# Fitting an antibody Fv to a YheE family protein

This site poses a problem of mixed chemistry: a helix presents acidic side chains right beside aliphatic and aromatic ones. A binder has to cover the greasy surface without leaving the neighbouring carboxylates short of polar partners.

The target is a YheE family protein from the Terrabacteria group, possibly a single domain of it: MIQHFNYKPLYANAQLPGWRLQFFYERQRYEAEYEKDGSIKWLTAPPSNEQKVKEMIHELMLFHVYE

The starting antibody Fv is: VH: QVQLQQPGTELVNPGASLKMSCKTSGYEIAAFFMHWVKQTPGQGLEWIGAILPLLGHISYSQKFKGKATLTTDTSSSTAYMQLSSLTSEDSAVYYCARSSFRGLAYWGQGTSVTVSS VL: QIVLTQSPSSLAVSVGEKVTLSCKSSQSVLLSKFDLNGLAWYQQKSGRSPKLLLHWGSTRDSGVPDRFTGSGSGTDFTLTISSVKAEDLAVYYCQQHKSTLVTFGGGTKLEIK

The predicted pose of the binder on its target:
Amino acid sequence: MIQHFNYKPLYANAQLPGWRLQFFYERQRYEAEYEKDGSIKWLTAPPSNEQKVKEMIHELMLFHVYE
Amino acid sequence: QVQLQQPGTELVNPGASLKMSCKTSGYEIAAFFMHWVKQTPGQGLEWIGAILPLLGHISYSQKFKGKATLTTDTSSSTAYMQLSSLTSEDSAVYYCARSSFRGLAYWGQGTSVTVSS
Amino acid sequence: QIVLTQSPSSLAVSVGEKVTLSCKSSQSVLLSKFDLNGLAWYQQKSGRSPKLLLHWGSTRDSGVPDRFTGSGSGTDFTLTISSVKAEDLAVYYCQQHKSTLVTFGGGTKLEIK
């Protein structure tokens, strides 16, 4: 389960797309950039179950972006 | 494999409440929206609401506020919808569907509810 | 609430014909931060659950034949079936997910002559 999920806009202008993500998953810290097309660029090594983690990230980002 | 299992049929009396289940497997139930959809025979799909347990988020269509209640039991990987004060207008097929980045990609087979007169 | 209006309500066509189905939204379904349209298309055959066909307006879900194409942006969306097959007999629904308050269109029933 993802814990301590944080997202922050990459740009001062919040209308520009792109976010920096930080979270914990299975006791390890991950950091990534979430792009406007939904692609994820890992800044740390990706998790071993990368696709399942990406699916959870997408749900969290869709929820937060809807606001 | 993501699977959503629903009971096939429910026959209920007018005025009663019904709590129907959507048992999940193949994913973490708490991390994804579970949607509920009504389909009256010969009619289209009508969104009831959705629940995202990890964030404590529950949303309802205005029509279903006070009628439907969405819950989850994470320990049994089961989502529930309770319908209250049943009338013949509640006779329909009810689907659970899990969201994905690509829309509602996984659907249960639906529960056919008949409210007897 | 975002209202989706589908047209026509029904149509009948012969195998091999091109079909164009319309979905019009009362408000833009563009998620501007993603530059993606929060609109999906579903196929529902009689007695079955809906099946996701297209997402984000135009992207085919895995396993969906390429004769199904989506187009449009903002408020006006189209599902095109380039050469209809007998197996395409179904009701087709559009659905918006611009927000956590989801809505479906009324559906278009496609019949095969």

All structures and outcomes here come from a structure prediction model, so real binding may differ. Heavy and light chain residues carry the prefixes H: and L:, target residues carry none, and numbering runs sequentially along each chain rather than by an antibody scheme.

## H:R98L and H:F101I

Both changes fall in CDR-H3, where H:R98 grazes E55 and H:F101 rests against H58 and L62. Predicted affinity is far lower than for the starting design, and no reliable pose emerges. Removing a positive charge near an acidic helix could be costly, but the two changes cannot be separated.

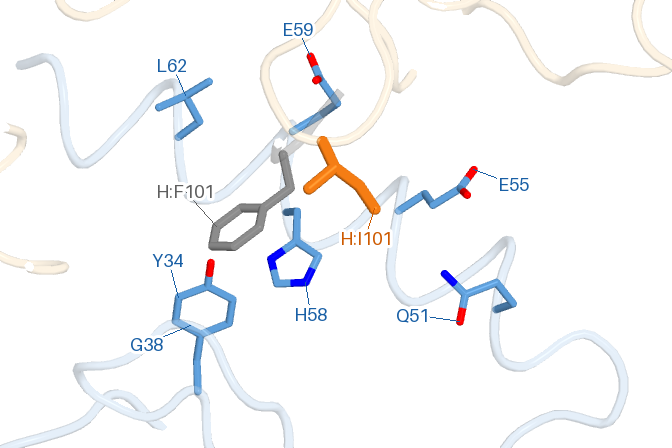
H:F101I near H58, E59 and L62, with the old side chain in gray, the new one in orange and target residues in blue. The close-ups each come from a single predicted structure, whose polar contacts are dashed; the text goes by what most predictions agree on, which may be fewer bonds.

## H:F32Y

In CDR-H1, H:F32 lies across E55, M56 and E59, and tyrosine adds a hydroxyl to its ring. Predicted affinity is essentially unchanged. The tyrosine keeps that packing and hydrogen bonds to E55, while H:L52 picks up L60 and H:T74 picks up M1. The new bond may only repay the cost of displacing water.

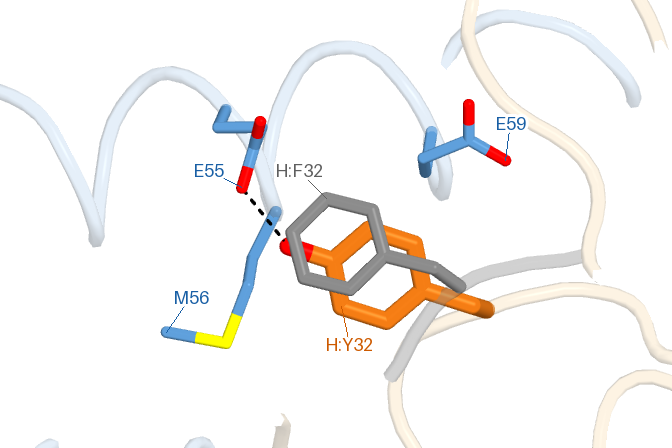
H:F32Y beside E55, M56 and E59.

## H:F101V

A small branched side chain replaces the ring that touches H58 and L62. The design ranks about level with the start. Valine keeps L62, gives up H58 and makes a backbone hydrogen bond to E59. H:R102 also bonds to the L62 backbone, and H:L54 reaches I2. The ring appears dispensable, perhaps because these contacts compensate.

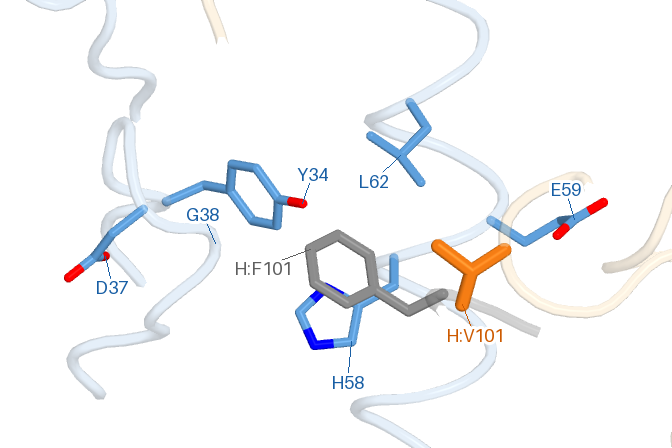
H:F101V with H58, E59 and L62.

## H:F32M, H:F33Y and L:F34Y

Three phenylalanines change together: H:F32 on E55, M56 and E59, H:F33 on E59 and F63, and CDR-L1's L:F34 on W19, K36 and V65. The combination underperforms in silico. Its pose is too uncertain to read, so burial of a new hydroxyl is only a possible explanation.

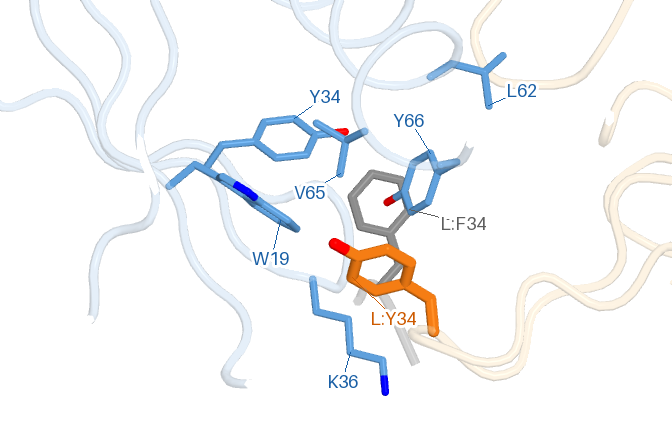
L:F34Y near W19, K36 and V65.

## H:F32Y, H:R98L and H:F101P

The tyrosine over E55, M56 and E59 returns, joined by leucine for the arginine that skims E55 and proline for the ring on H58 and L62. Predicted affinity falls steeply, with no dependable pose. Since H:F32Y is neutral alone, suspicion rests on CDR-H3. H:R98L now features in two heavy losses, though proline could also distort the loop.

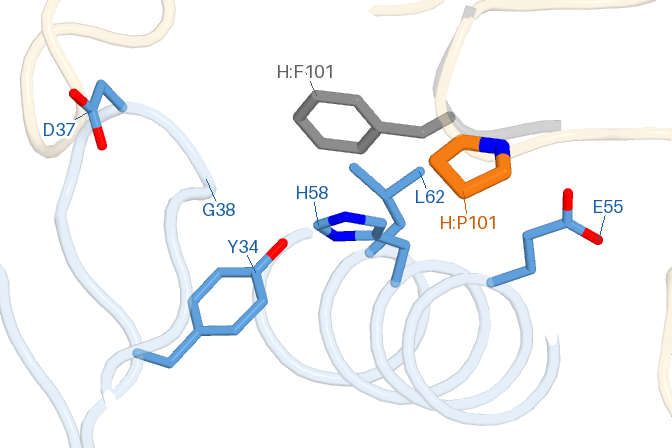
H:F101P laid onto the earlier design's pose, near E55, H58 and L62.

## H:A30L

H:A30 in CDR-H1 touches the target's N-terminal M1, and leucine enlarges it. The ranking hardly moves. Leucine still meets only M1, so the extra bulk seems to find little more to bury.

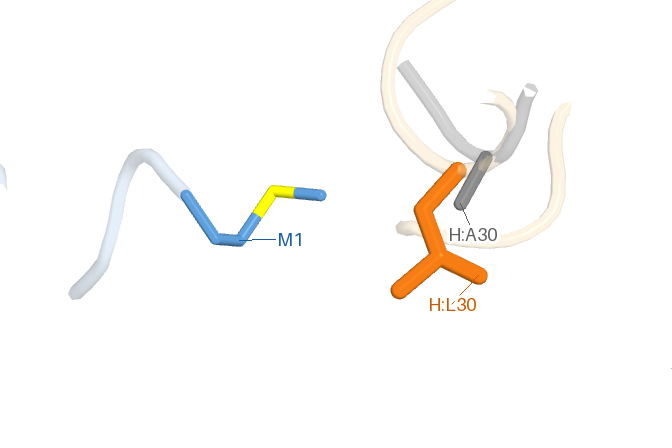
H:A30L next to M1.

## H:F32L and L:L36P

Leucine replaces the ring over E55, M56 and E59, while proline enters CDR-L1 at a position with no consistent target contact. The pair is predicted to destabilize the complex severely, and the model cannot place the Fv with confidence. Leucine may cover the helix poorly, or proline may reshape the loop.

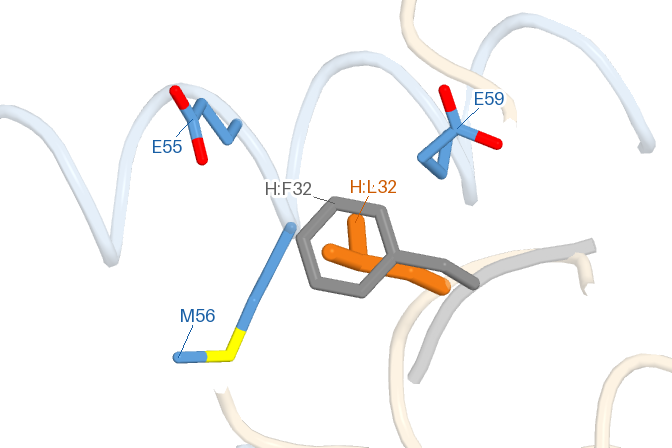
H:F32L against E55, M56 and E59.

## H:F33W, H:S99F and L:L31Y

All three side chains grow. H:F33 sits on E59 and F63, H:S99 in CDR-H3 hydrogen bonds to E59, and L:L31 in CDR-L1 leans on Y66. This design ranks far worse and has no trustworthy pose. Phenylalanine cannot supply the serine's hydrogen bond, and two larger rings may crowd E59, although no change is isolated.

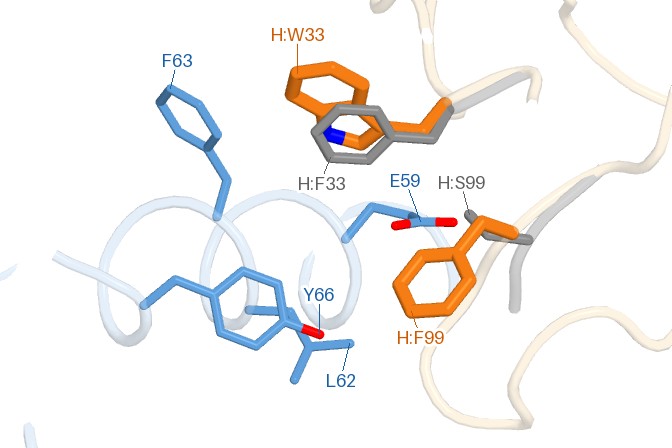
H:F33W and H:S99F laid onto the earlier design's pose, near E59, L62, F63 and Y66.

## L:F34V

The light chain ring that contacts W19, K36 and V65 shrinks to valine. Predicted affinity holds steady. Valine leaves those partners for Y66, and H:R102 gains packing and a hydrogen bond to the backbone at L62. The original ring evidently contributes little that cannot be replaced.

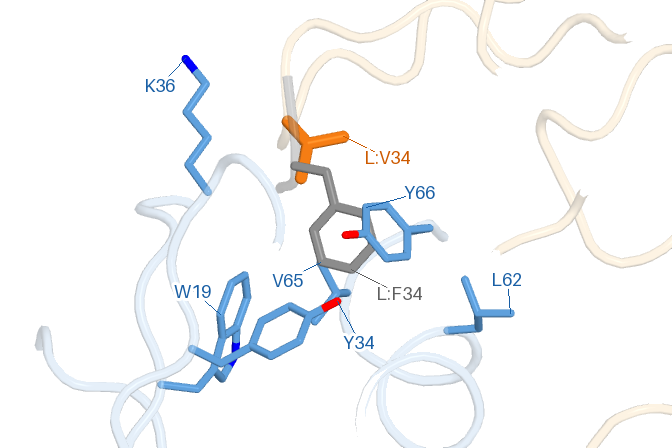
L:F34V with W19, K36, V65 and Y66.

## H:F32M

Methionine, this time alone, replaces the ring on E55, M56 and E59. The design performs much like the start in silico. The same packing survives, H:R98 forms a salt bridge with E55, H:S100 hydrogen bonds to E55, and H:R102 bonds to the L62 backbone. This suggests that the earlier loss involving H:F32M depended on one or both accompanying tyrosines.

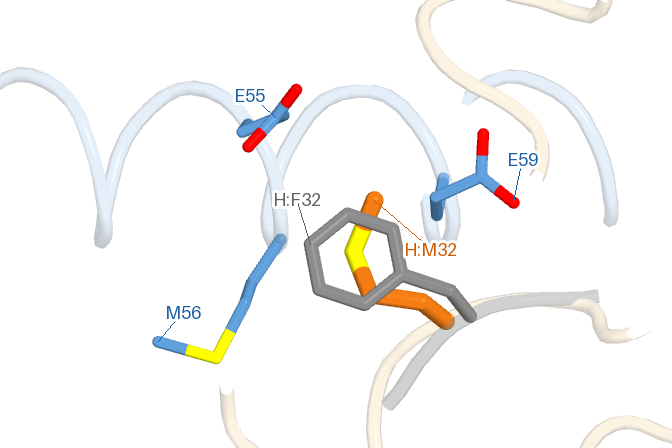
H:F32M beside E55, M56 and E59.

## H:F101Q

A polar amide takes the place of the ring on H58 and L62. There is no appreciable shift in predicted affinity. Glutamine retains H58 and, as with valine, its backbone bonds to E59 while H:R102 bonds to the L62 backbone. Tolerance of such different side chains suggests that this position is loosely constrained.

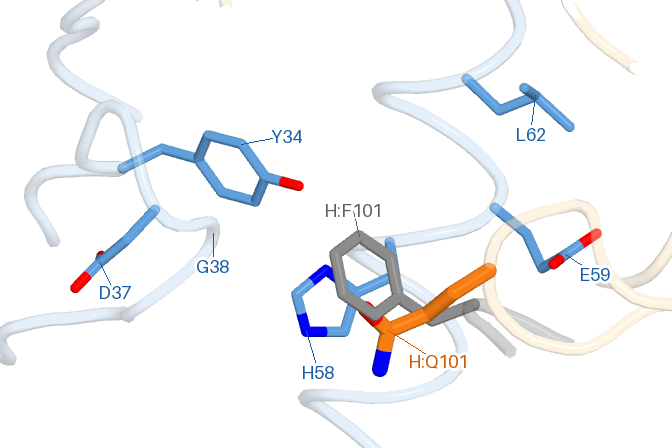
H:F101Q near H58, E59 and L62.

## L:F34M

The ring against W19, K36 and V65 becomes a flexible thioether chain. Predicted affinity is higher, making this the best design so far, and the change is carried forward. Methionine keeps V65 and reaches the target's strand residue Y34, while L:H97 adds packing on Y66. It probably combines a reach that valine lacks with a flexibility that phenylalanine lacks.

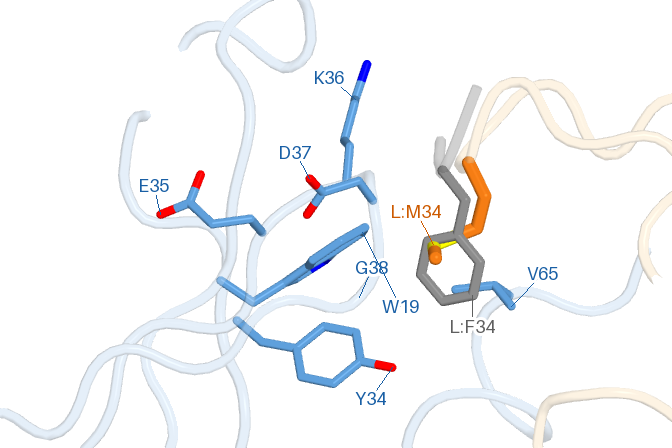
L:F34M among W19, Y34, K36 and V65.

## H:F32V, H:F101N and L:L31F

These changes affect H:F32 on E55, M56 and E59, H:F101 on H58 and L62, and L:L31, which now touches V65 and Y66. Predicted affinity drops far below that of the best design so far. No convincing pose remains to explain why, though a short valine could leave the helix uncovered, and an aromatic at L:31 has now accompanied two large losses.

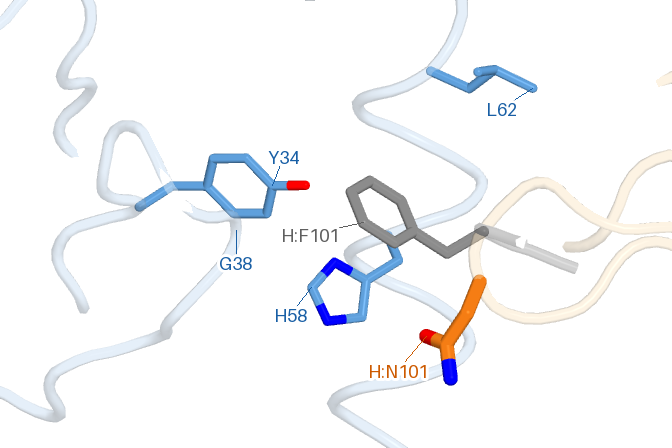
H:F101N near Y34, G38, H58 and L62.

## H:S99Y

The small serine that hydrogen bonds to E59 becomes tyrosine. This alone is predicted to destabilize the complex greatly, leaving no reliable pose. Tyrosine has a hydroxyl too, but holds it much farther out on a bulky ring. With the earlier design containing H:S99F, this suggests that there is room for only a small side chain.

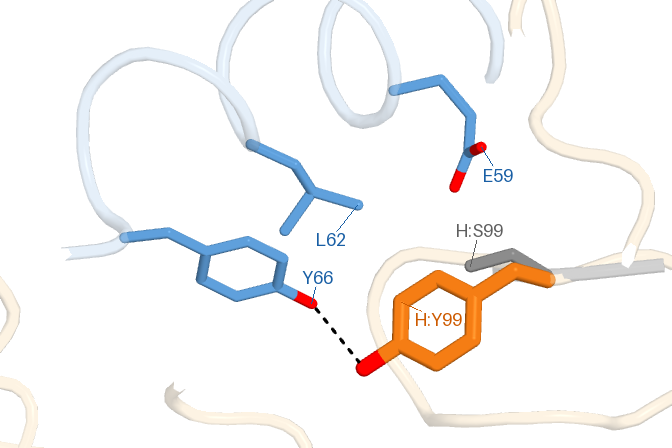
H:S99Y with E59, L62 and Y66.

## H:H57M

H:H57 in CDR-H2 lies against F63, and methionine removes its ring. The design ranks worse. Methionine still touches F63, but packing is lost between H:F33 and E59, H:L52 and F63, and L:H97 and Y66. The flat imidazole may help seat F63 and the residues around it.

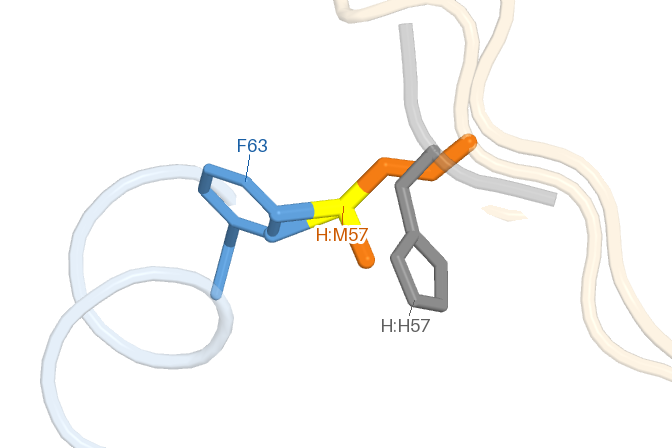
H:H57M against F63.

## H:L52F and L:H97R

H:L52 in CDR-H2 touches F63, while L:H97 in CDR-L3 both contacts and hydrogen bonds to Y66. Predicted affinity rises sharply, and both changes enter the best design so far. The phenylalanine spans E59, L60 and F63, arginine keeps a hydrogen bond to Y66, and H:F101 reaches G38. Meanwhile H:E28 loses contacts with M1 and M56, and H:L54 loosens from L60. Broader coverage of the helix is a plausible cause, but arginine's positive charge may also suit this acidic target.

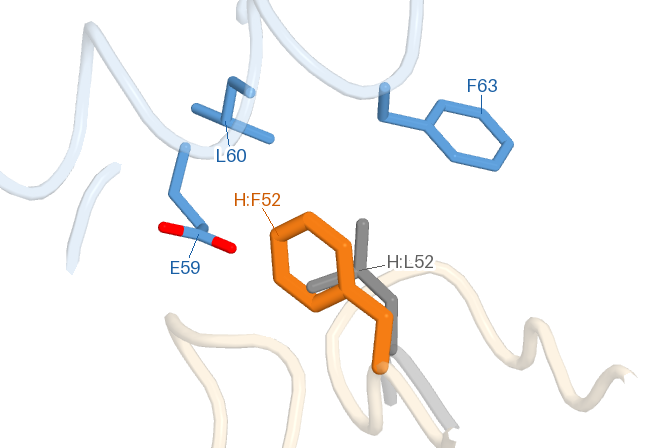
H:L52F over E59, L60 and F63.

## H:L54M, H:L55S and L:L31G

Three leucines are replaced. In CDR-H2, H:L54 only brushes I2 and L60, and H:L55 rests on L60 and F63; in CDR-L1, L:L31 contacts Y66. The design outperforms the best design so far in silico, and all three changes are kept.

Methionine settles on M1 and L60, and serine retains F63. Glycine scarcely meets E67, but neighbouring L:S32 now hydrogen bonds to the E67 backbone and L:M34 gains Y66. The L:R97 bond to Y66 disappears, as do the contacts of H:F101 and L:W56 with L62. Removing the L:31 side chain may let the loop approach the target's C-terminus, though the credit cannot be divided here.

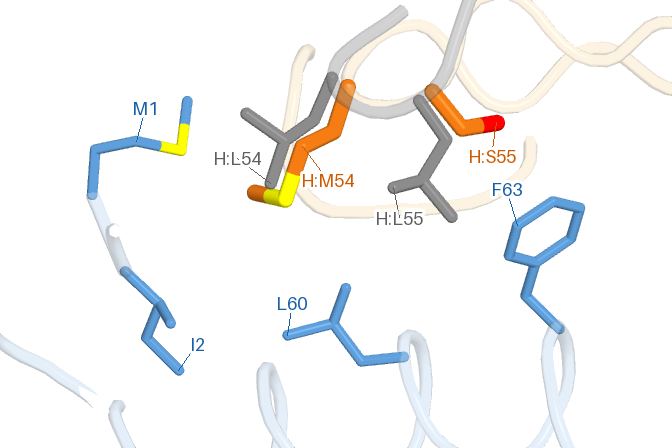
H:L54M and H:L55S with M1, I2, L60 and F63.

## H:M54L

The methionine lying on M1 and L60 reverts to leucine, with everything else held fixed. Predicted affinity is lower, so methionine stays. Leucine makes only glancing contact with either partner. This isolates a contribution from H:M54, probably because its longer, unbranched chain bridges a gap that leucine cannot.

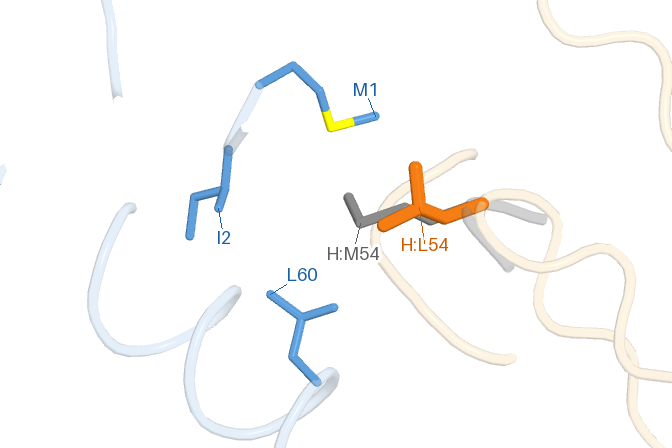
H:M54L near M1, I2 and L60.

## The resulting design

The best design overall carries H:L52F, H:L54M, H:L55S, L:L31G, L:F34M and L:H97R. Its predicted affinity is far higher than the start's, and its interface is modelled with confidence.

Its sequence is: VH: QVQLQQPGTELVNPGASLKMSCKTSGYEIAAFFMHWVKQTPGQGLEWIGAIFPMSGHISYSQKFKGKATLTTDTSSSTAYMQLSSLTSEDSAVYYCARSSFRGLAYWGQGTSVTVSS VL: QIVLTQSPSSLAVSVGEKVTLSCKSSQSVLGSKMDLNGLAWYQQKSGRSPKLLLHWGSTRDSGVPDRFTGSGSGTDFTLTISSVKAEDLAVYYCQQRKSTLVTFGGGTKLEIK

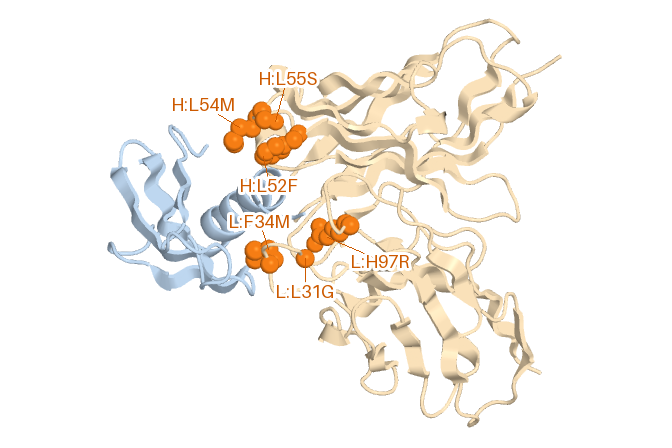
The whole final complex, with the target in pale blue, the binder in pale orange and side chains that differ from the start as orange spheres.

## What this target wants from a binder

The predictions favor a heavy chain that covers the helix from E55 to F63 while keeping a small polar partner, H:S99, for E59. Around F63 they favor the rings of H:F33, H:F52 and H:H57, although H:F52 was introduced together with L:R97 and H:F33 was never varied alone. Methionine suits H:54, where it links M1 and L60. Phenylalanine, tyrosine or methionine serves at H:32, and H:101 accepts phenylalanine, valine or glutamine.

On the light chain, they favor a long, flexible hydrophobe at L:34, where methionine ends up among W19, Y34, K36, D37 and Y66. With glycine at L:31, the modelled interface also engages the terminal E67 through backbone hydrogen bonds from L:S32 and L:K98 and a salt bridge from L:K33.

The predictions argue most directly against a bulky ring at H:99, methionine at H:57 and leucine at H:54. Leucine at H:98, aromatics at L:31, larger rings at H:33 and prolines in the loops also warrant caution, but they appear only in combinations, so their individual effects remain uncertain.